# Mutating a nanobody against a MoaD/ThiS family protein

The target was a MoaD/ThiS family protein from an Aerophobetes bacterium, and the binder was a 125-residue nanobody.

Target sequence: MPEVLVKFYAGLKEKIGKSEVAVKANNPKEAIDALKYKLGDNFSRWVLGKDGLIKDHYVFLVNEQIVNKENLNTKKLKEGDILHIFPPIAGG

Starting nanobody: QVQLQESGGGLVQAGGSLRLSCAASGGTSNIITMGWFRQAPGKEREFVAASNRLLGSTYYADSVRGRFTISRDNAKNTVYLEMNSLKPEDTAVYYCAASLLFSIERFKAGRADFWGQGTQVTVSS

Predicted structure:
Amino acid sequence: MPEVLVKFYAGLKEKIGKSEVAVKANNPKEAIDALKYKLGDNFSRWVLGKDGLIKDHYVFLVNEQIVNKENLNTKKLKEGDILHIFPPIAGG
Amino acid sequence: QVQLQESGGGLVQAGGSLRLSCAASGGTSNIITMGWFRQAPGKEREFVAASNRLLGSTYYADSVRGRFTISRDNAKNTVYLEMNSLKPEDTAVYYCAASLLFSIERFKAGRADFWGQGTQVTVSS
Repeated sequence: MPEVLVKFYAGLKEKIGKSEVAVKANNPKEAIDALKYKLGDNFSRWVLGKDGLIKDHYVFLVNEQIVNKENLNTKKLKEGDILHIFPPIAGG
Repeated sequence: QVQLQESGGGLVQAGGSLRLSCAASGGTSNIITMGWFRQAPGKEREFVAASNRLLGSTYYADSVRGRFTISRDNAKNTVYLEMNSLKPEDTAVYYCAASLLFSIERFKAGRADFWGQGTQVTVSS
């Protein structure tokens, strides 16, 4: 399984207590599951919805591009990929 | 699919001000960076300013820093360029650009996914 780096942004860094975490995963869904296991309820409570996927209005990227929620289990990851998680931006 | 609509260009005296607007429509949810380039007669298109909505950061070419301000209204998918202390050398066609890519360096190099038609700004002495 490729090792990837997950970065947390804005106020999410403070809520998680880390700015980044390394996990092994073949796709973003597996990376999210690995984060849930490694970081526990603190991650799940702030980032995940009831479906076990990223909450609506959070933005998830693989390297340079946004990956929409419906593609999280089909996008393939490579060794050294960087995943980015942004919480909702206040205001408009 | 994404369309960029520019407005606000025109003729202005040196030392004056203009405000450009660029509204994005269509499938805009994955746009990360919006910004401005310009092309003067006989010159290559150059980066002017950009706004990254995920980082909340703004970027400027050295030639406009301190005189131009970019701002963004995410609810309207619109970016603005406030141009103050205008000089004749600011005369150019100004292009709005938008990118699906996170990298600001690729955007600055002109690697944008969508482009507006351009709006003329002319600064007379």

Every structure and outcome described here was computed from models of the interface, not measured. Numbering is sequential along each chain and follows no antibody scheme.

The starting design sat with all three CDRs against the target. From CDR1, Asn30 and Ile32 rested on the target's loop residue Ile66. From CDR2, Leu54 covered the target's strand residues Val59, Leu61 and Phe86, while Leu55 met Tyr9 and Phe86.

In CDR3, Leu101 lay along the target's Glu64 and Gln65, and Phe102 contacted its Leu61, Glu64, His84 and Phe86. The backbones of Phe102 and Ser103 both hydrogen-bonded to Glu64. Each mutant was compared with the working design, the best one up to that point.

## 1. L100T+L101R

L100T+L101R outperformed the starting design in silico and became the working design. Thr100 grazed the target's Glu64 and Gln65, as leucine had, while Arg101 kept the contact with Glu64 and left Gln65. A positive side chain plausibly suited that acidic neighbor, though neither mutation was tested alone.

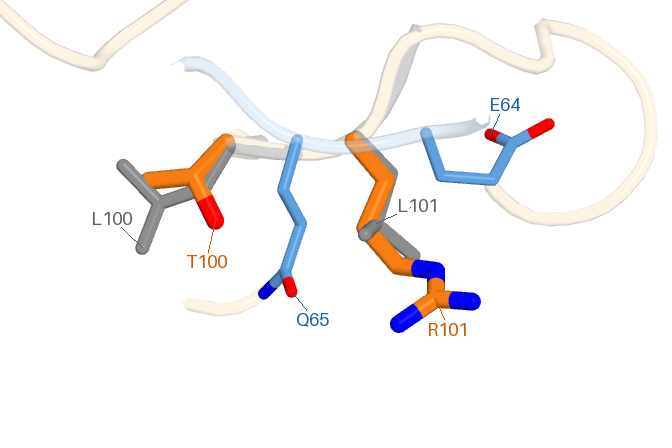
L101R and L100T beside the target's Glu64 and Gln65, with old side chains gray, new ones orange and target residues blue. Dashes in these pictures mark polar contacts in a single prediction; the text counts only contacts that most of the models share.

## 2. L54F+S103A

L54F+S103A was a far poorer predicted binder, and its model gave no reliable placement on the target. Leu54 had fitted against the target's Val59, Leu61 and Phe86, where a rigid ring may have been awkward. Ser103 had bonded to Glu64 through its backbone, which alanine retains, so position 54 seemed the likelier cause.

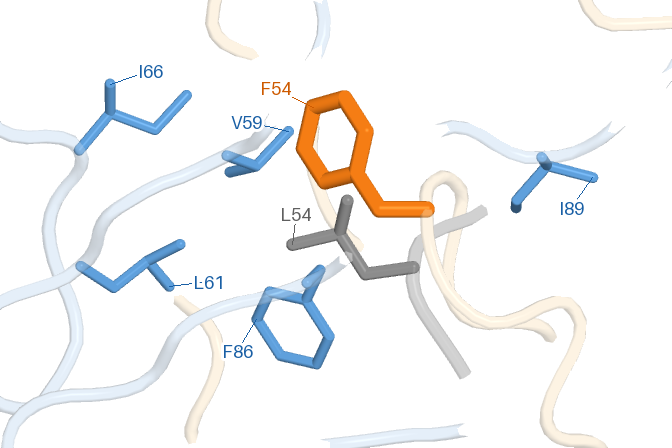
L54F with the target's Val59, Leu61, Ile66, Phe86 and Ile89.

## 3. T33I+R106Y

T33I+R106Y performed about level with the working design in silico and was not kept. Neither position, in CDR1 or CDR3, touched the target consistently before or after, which fitted the lack of an effect.

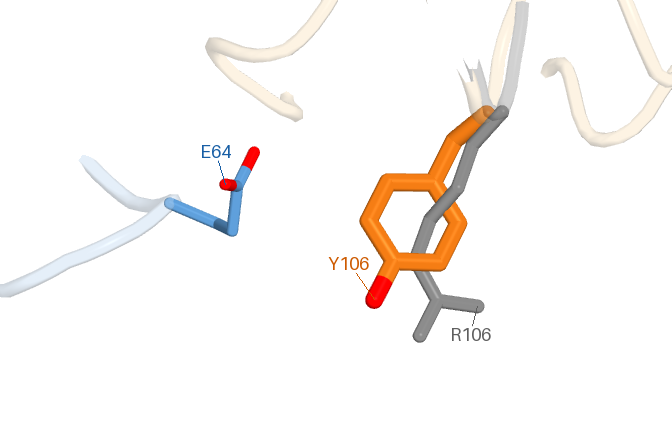
R106Y and the target's Glu64.

## 4. F102L+G110S

F102L+G110S left predicted binding essentially unchanged and was set aside. Leu102 reached the target's Leu61, Glu64, His84 and Phe86, like the ring it replaced, and kept the main-chain pairing with Glu64. Ser110 made no lasting contact. The other backbone bonds from 102 and 103 to Glu64 disappeared, perhaps offset by a new salt bridge to it from the nanobody's Arg111.

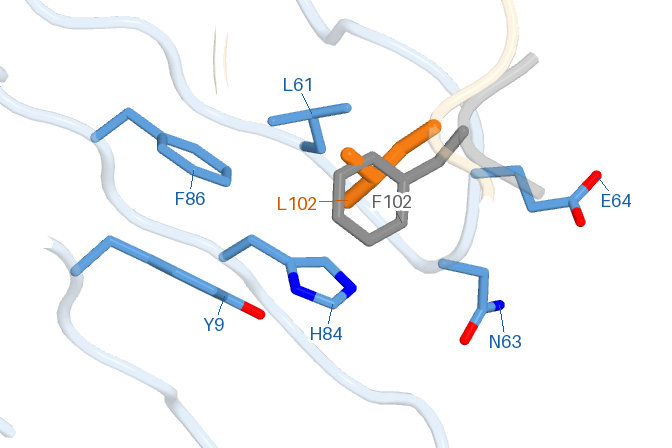
F102L among the target's Tyr9, Leu61, Asn63, Glu64, His84 and Phe86.

## 5. N30E+R53N

N30E+R53N was predicted to destabilize the complex severely, leaving no trustworthy binding mode. Asn30 had only brushed the target's Ile66 and Asn68, and Arg53 its Val59, Ile66 and Ile89. Such light contacts did not explain the loss, although the shift toward negative charge or altered loop shapes may have contributed.

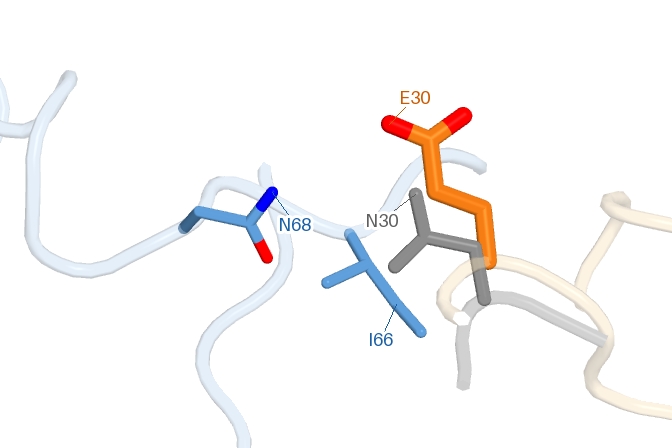
N30E near the target's Ile66 and Asn68.

## 6. R101I+S103D

R101I+S103D underperformed badly in silico, and the nanobody could not be positioned with confidence. Arg101 and Ser103 had both engaged the target's Glu64. Removing a positive charge and adding a negative one beside that carboxylate probably made the approach unfavorable.

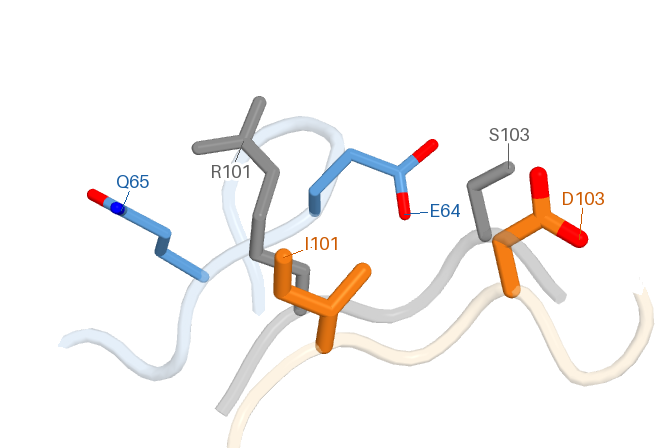
R101I and S103D beside the target's Glu64 and Gln65.

## 7. R101Y+S103K

With R101Y+S103K, binding was expected to stay about the same, so the working design stood. Tyr101 lay against the target's Glu64 and Gln65, and the nanobody's Thr100 gained a hydrogen bond to Gln65. Lys103 preserved the backbone bond to Glu64 and also leaned against that residue. Arginine was thus replaceable here, possibly because lysine supplied a nearby positive charge.

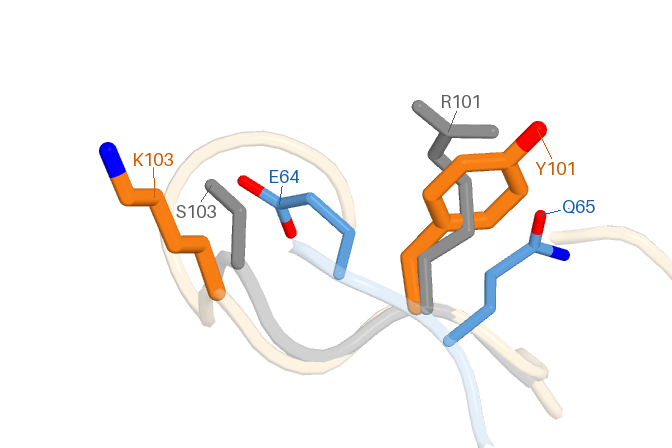
R101Y and S103K with the target's Glu64 and Gln65.

## 8. I32H+L54I

I32H+L54I was expected to be a much weaker binder and had no convincing docked arrangement. Histidine brought polarity to where Ile32 had met the target's Ile66. Isoleucine, which branches closer to the backbone than leucine, may have fitted Val59, Leu61 and Phe86 poorly. Either change could have been responsible.

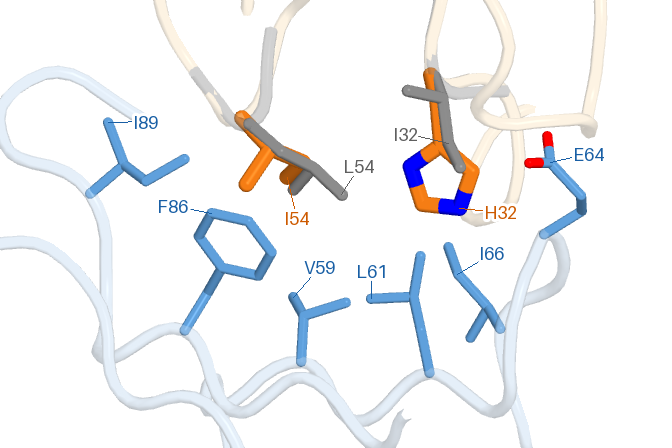
L54I and I32H, overlaid on the earlier design's pose, with the target's Val59, Leu61, Glu64, Ile66, Phe86 and Ile89.

## 9. L54S+S103F

L54S+S103F fell far below the working design in silico, with its position on the target unresolved. Small, polar serine could hardly replace Leu54 on the target's hydrophobic Val59, Leu61 and Phe86. That loss could have masked any effect of a ring at 103, where serine's backbone had bonded to Glu64.

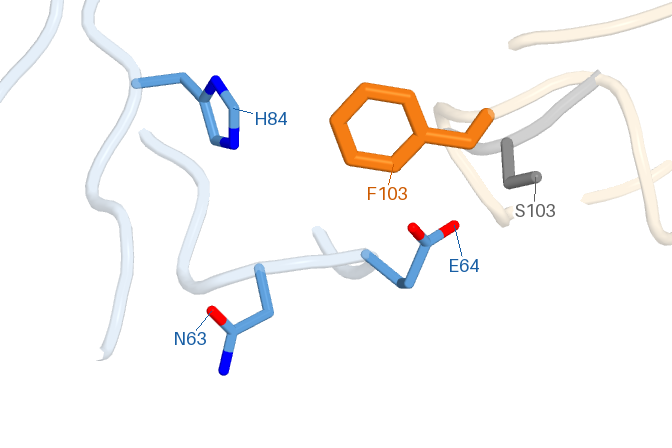
S103F, overlaid on the earlier design's pose, near the target's Asn63, Glu64 and His84.

## 10. I32L+L54I

I32L+L54I was a much poorer predicted binder, again without a dependable pose. These swaps preserved size and hydrophobicity, changing only the branching of the side chains that had faced the target's Ile66 and its Val59, Leu61 and Phe86. Shape therefore seemed to matter at one or both positions.

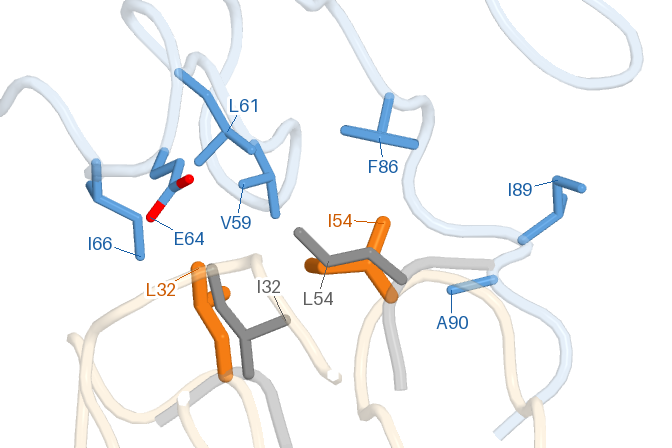
L54I and I32L with the target's Val59, Leu61, Glu64, Ile66, Phe86, Ile89 and Ala90.

## 11. S29G+F102Y

S29G+F102Y underperformed in silico and was dropped. Gly29 skimmed the target's Ile66, as serine had. Tyr102 retained Leu61, Glu64, Phe86 and the backbone hydrogen bonds, but lost His84. The added hydroxyl may have suited this largely nonpolar site poorly, though glycine could also have loosened CDR1.

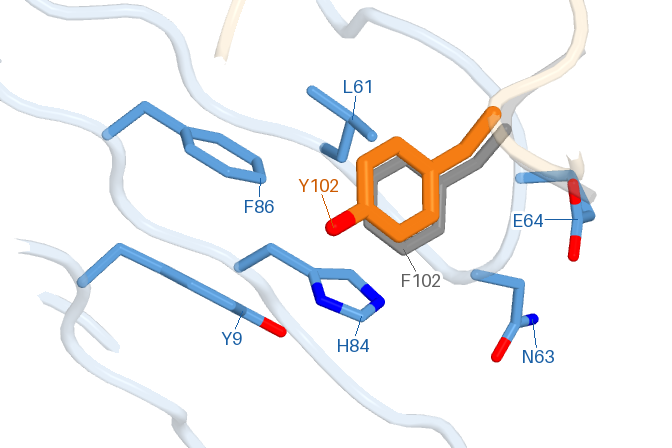
F102Y among the target's Tyr9, Leu61, Asn63, Glu64, His84 and Phe86.

## 12. S57T+F102L

S57T+F102L was predicted to stabilize the complex and became the working design. Residue 57 in CDR2 had no persistent target contact in either form. Leu102 kept phenylalanine's contacts with the target's Leu61, Glu64, His84 and Phe86, including the backbone hydrogen bonds. The contacts did not explain the gain, and since F102L had been neutral alongside G110S, leucine alone could not be credited.

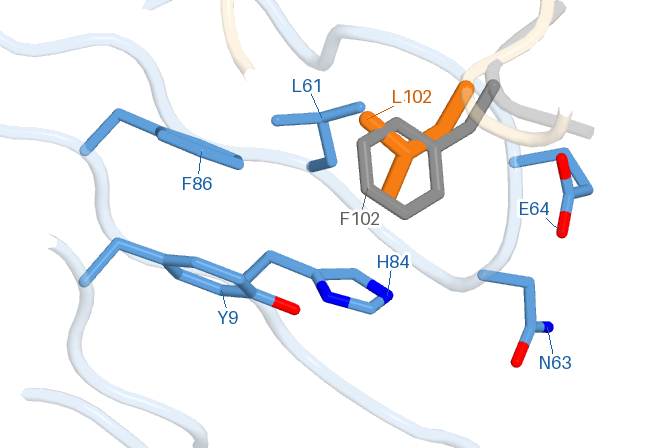
F102L with the target's Tyr9, Leu61, Asn63, Glu64, His84 and Phe86.

## 13. I32L+L102Q

I32L+L102Q was expected to bind far more weakly than the new working design, and no credible complex emerged. Glutamine put a polar amide where Leu102 had covered the target's Leu61 and Phe86, probably at a cost in desolvation. I32L, which altered the side chain facing Ile66, had also featured in mutant 10 and remained a suspect.

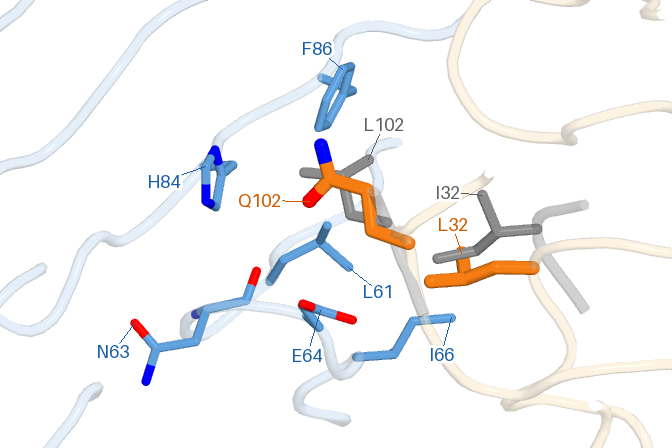
L102Q and I32L with the target's Leu61, Asn63, Glu64, Ile66, His84 and Phe86.

## 14. L54M+S103D

L54M+S103D was predicted to be strongly destabilizing, leaving the binding geometry uncertain. Flexible methionine may have matched the target's Val59, Leu61 and Phe86 less well than leucine. Ser103 by now hydrogen-bonded to Glu64 beyond its backbone link, and aspartate in its place would be expected to repel that carboxylate.

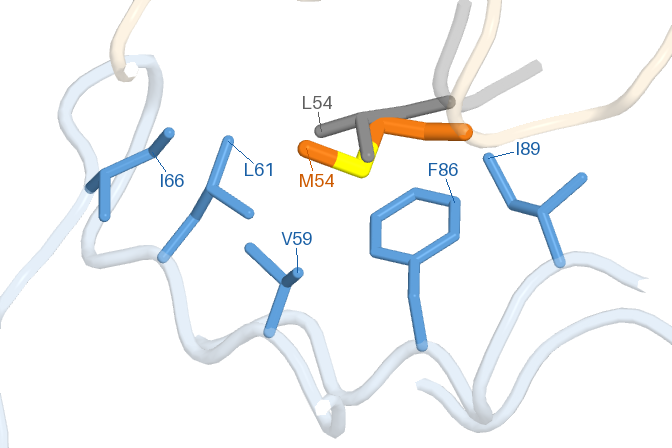
L54M with the target's Val59, Leu61, Ile66, Phe86 and Ile89.

## 15. R53G+L55I

R53G+L55I underperformed by a wide margin in silico. Arg53 had lightly touched the target's Ile66, whereas Gly53 just reached Ile89. Ile55 held Phe86 but lost Tyr9, and the neighboring Leu54 came away from the target's Leu61. Together the mutations appeared to loosen CDR2's hold on the strands.

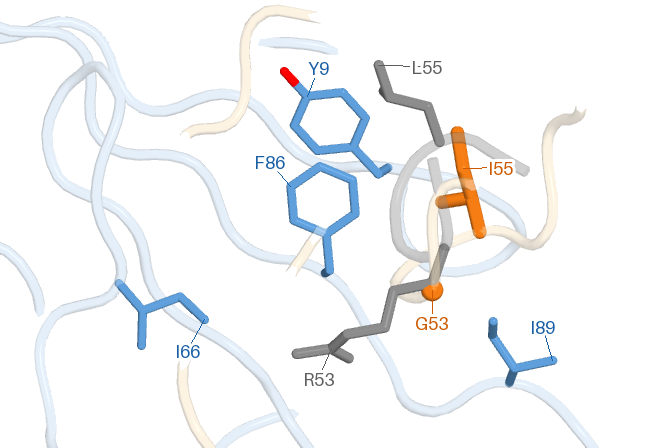
L55I and R53G with the target's Tyr9, Ile66, Phe86 and Ile89.

## 16. R101P+L102I

R101P+L102I was a far poorer predicted binder and lacked a well-defined pose. Proline removed the positive charge beside the target's Glu64 and constrained the backbone next to the main-chain pairing at 102. Isoleucine's branching may also have disturbed the fit Leu102 had made with Leu61, His84 and Phe86.

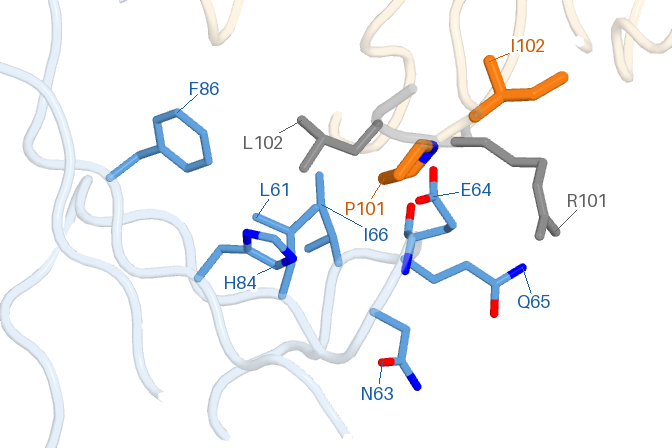
L102I and R101P, overlaid on the earlier design's pose, with the target's Leu61, Asn63, Glu64, Gln65, Ile66, His84 and Phe86.

## 17. N30M+L55W

N30M+L55W was expected to be a much weaker binder. Met30 still met the target's Ile66, and Trp55 still met Tyr9 and Phe86. The changes appeared in CDR3, where Arg101 picked up the target's Gln65 but Leu102 lost His84 and Phe86. The bulky indole may have displaced Leu102 from the surface they shared.

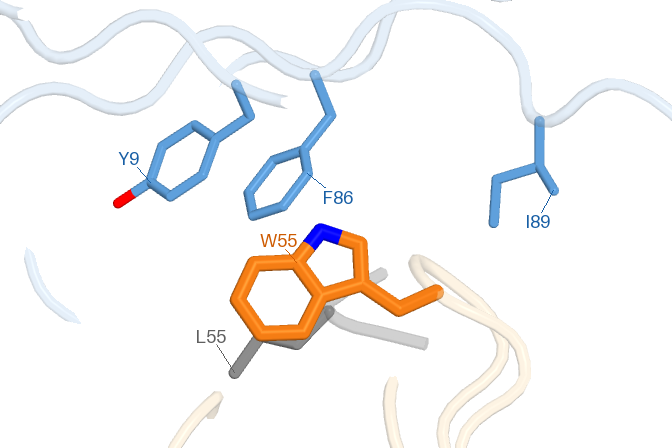
L55W beside the target's Tyr9, Phe86 and Ile89.

## 18. T33I+S103F

T33I+S103F outperformed the working design in silico and was carried forward. Ile33, like threonine, had no stable contact with the target. Phe103 gave up serine's additional hydrogen bond to the target's Glu64, but kept the backbone bond and rested against that residue. This packing plausibly helped, and it suggested that L54S had caused the loss in mutant 9, although an indirect contribution from Ile33 could not be excluded.

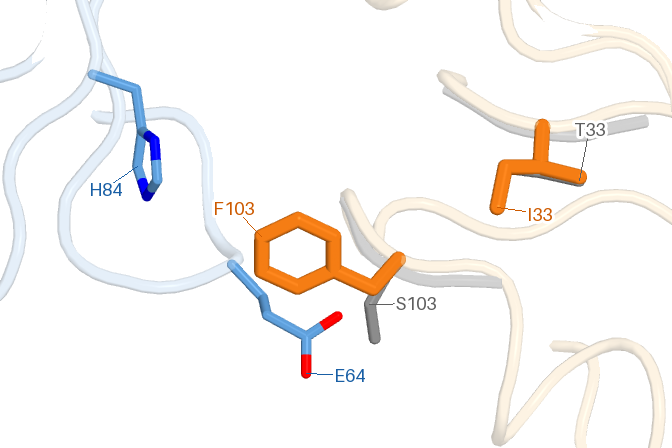
S103F and T33I with the target's Glu64 and His84.

## The final design

The best design was mutant 18, carrying T33I+S57T+L100T+L101R+F102L+S103F relative to the start.

Final nanobody: QVQLQESGGGLVQAGGSLRLSCAASGGTSNIIIMGWFRQAPGKEREFVAASNRLLGTTYYADSVRGRFTISRDNAKNTVYLEMNSLKPEDTAVYYCAASTRLFIERFKAGRADFWGQGTQVTVSS

It was a far better predicted binder than the starting design, with a confidently modelled interface. The original CDR1 and CDR2 contacts remained, and in this model Arg101 formed a salt bridge with the target's Glu64.

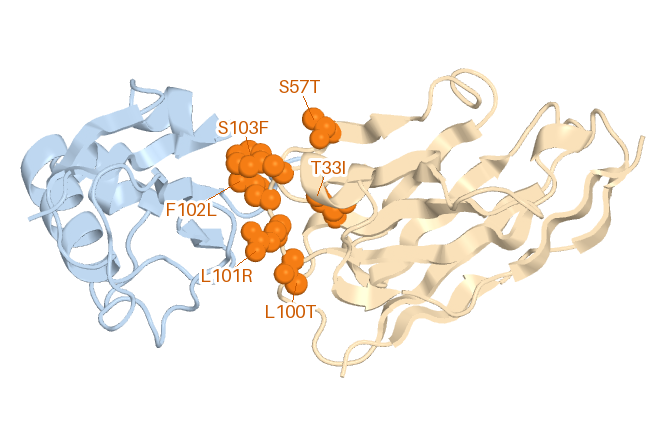
The whole final complex, with the target pale blue, the nanobody pale orange and side chains that differ from the start as orange spheres.

## What this target wants

The predictions favored closely fitted hydrophobic side chains over the target's strands: Leu54 on Val59, Leu61 and Phe86, Leu55 on Tyr9 and Phe86, and leucine or phenylalanine at 102 on Leu61, His84 and Phe86. They also favored keeping Asn30 and Ile32 against the target's Ile66, and Arg53 nearby. Every mutant altering 30, 32, 53, 54 or 55 fared much worse, even with conservative swaps, though mutations always came in pairs and individual blame remained an inference.

Around the target's Glu64, the models favored backbone hydrogen bonds from 102 and 103, with a positive side chain close by. Position 103 accepted larger residues, and Arg101 with Phe103 was the combination in the best design. On these predictions, the things to avoid were aspartate at 103, proline at 101, polar groups or isoleucine at 102, and changes in the size or branching of the two CDR2 leucines.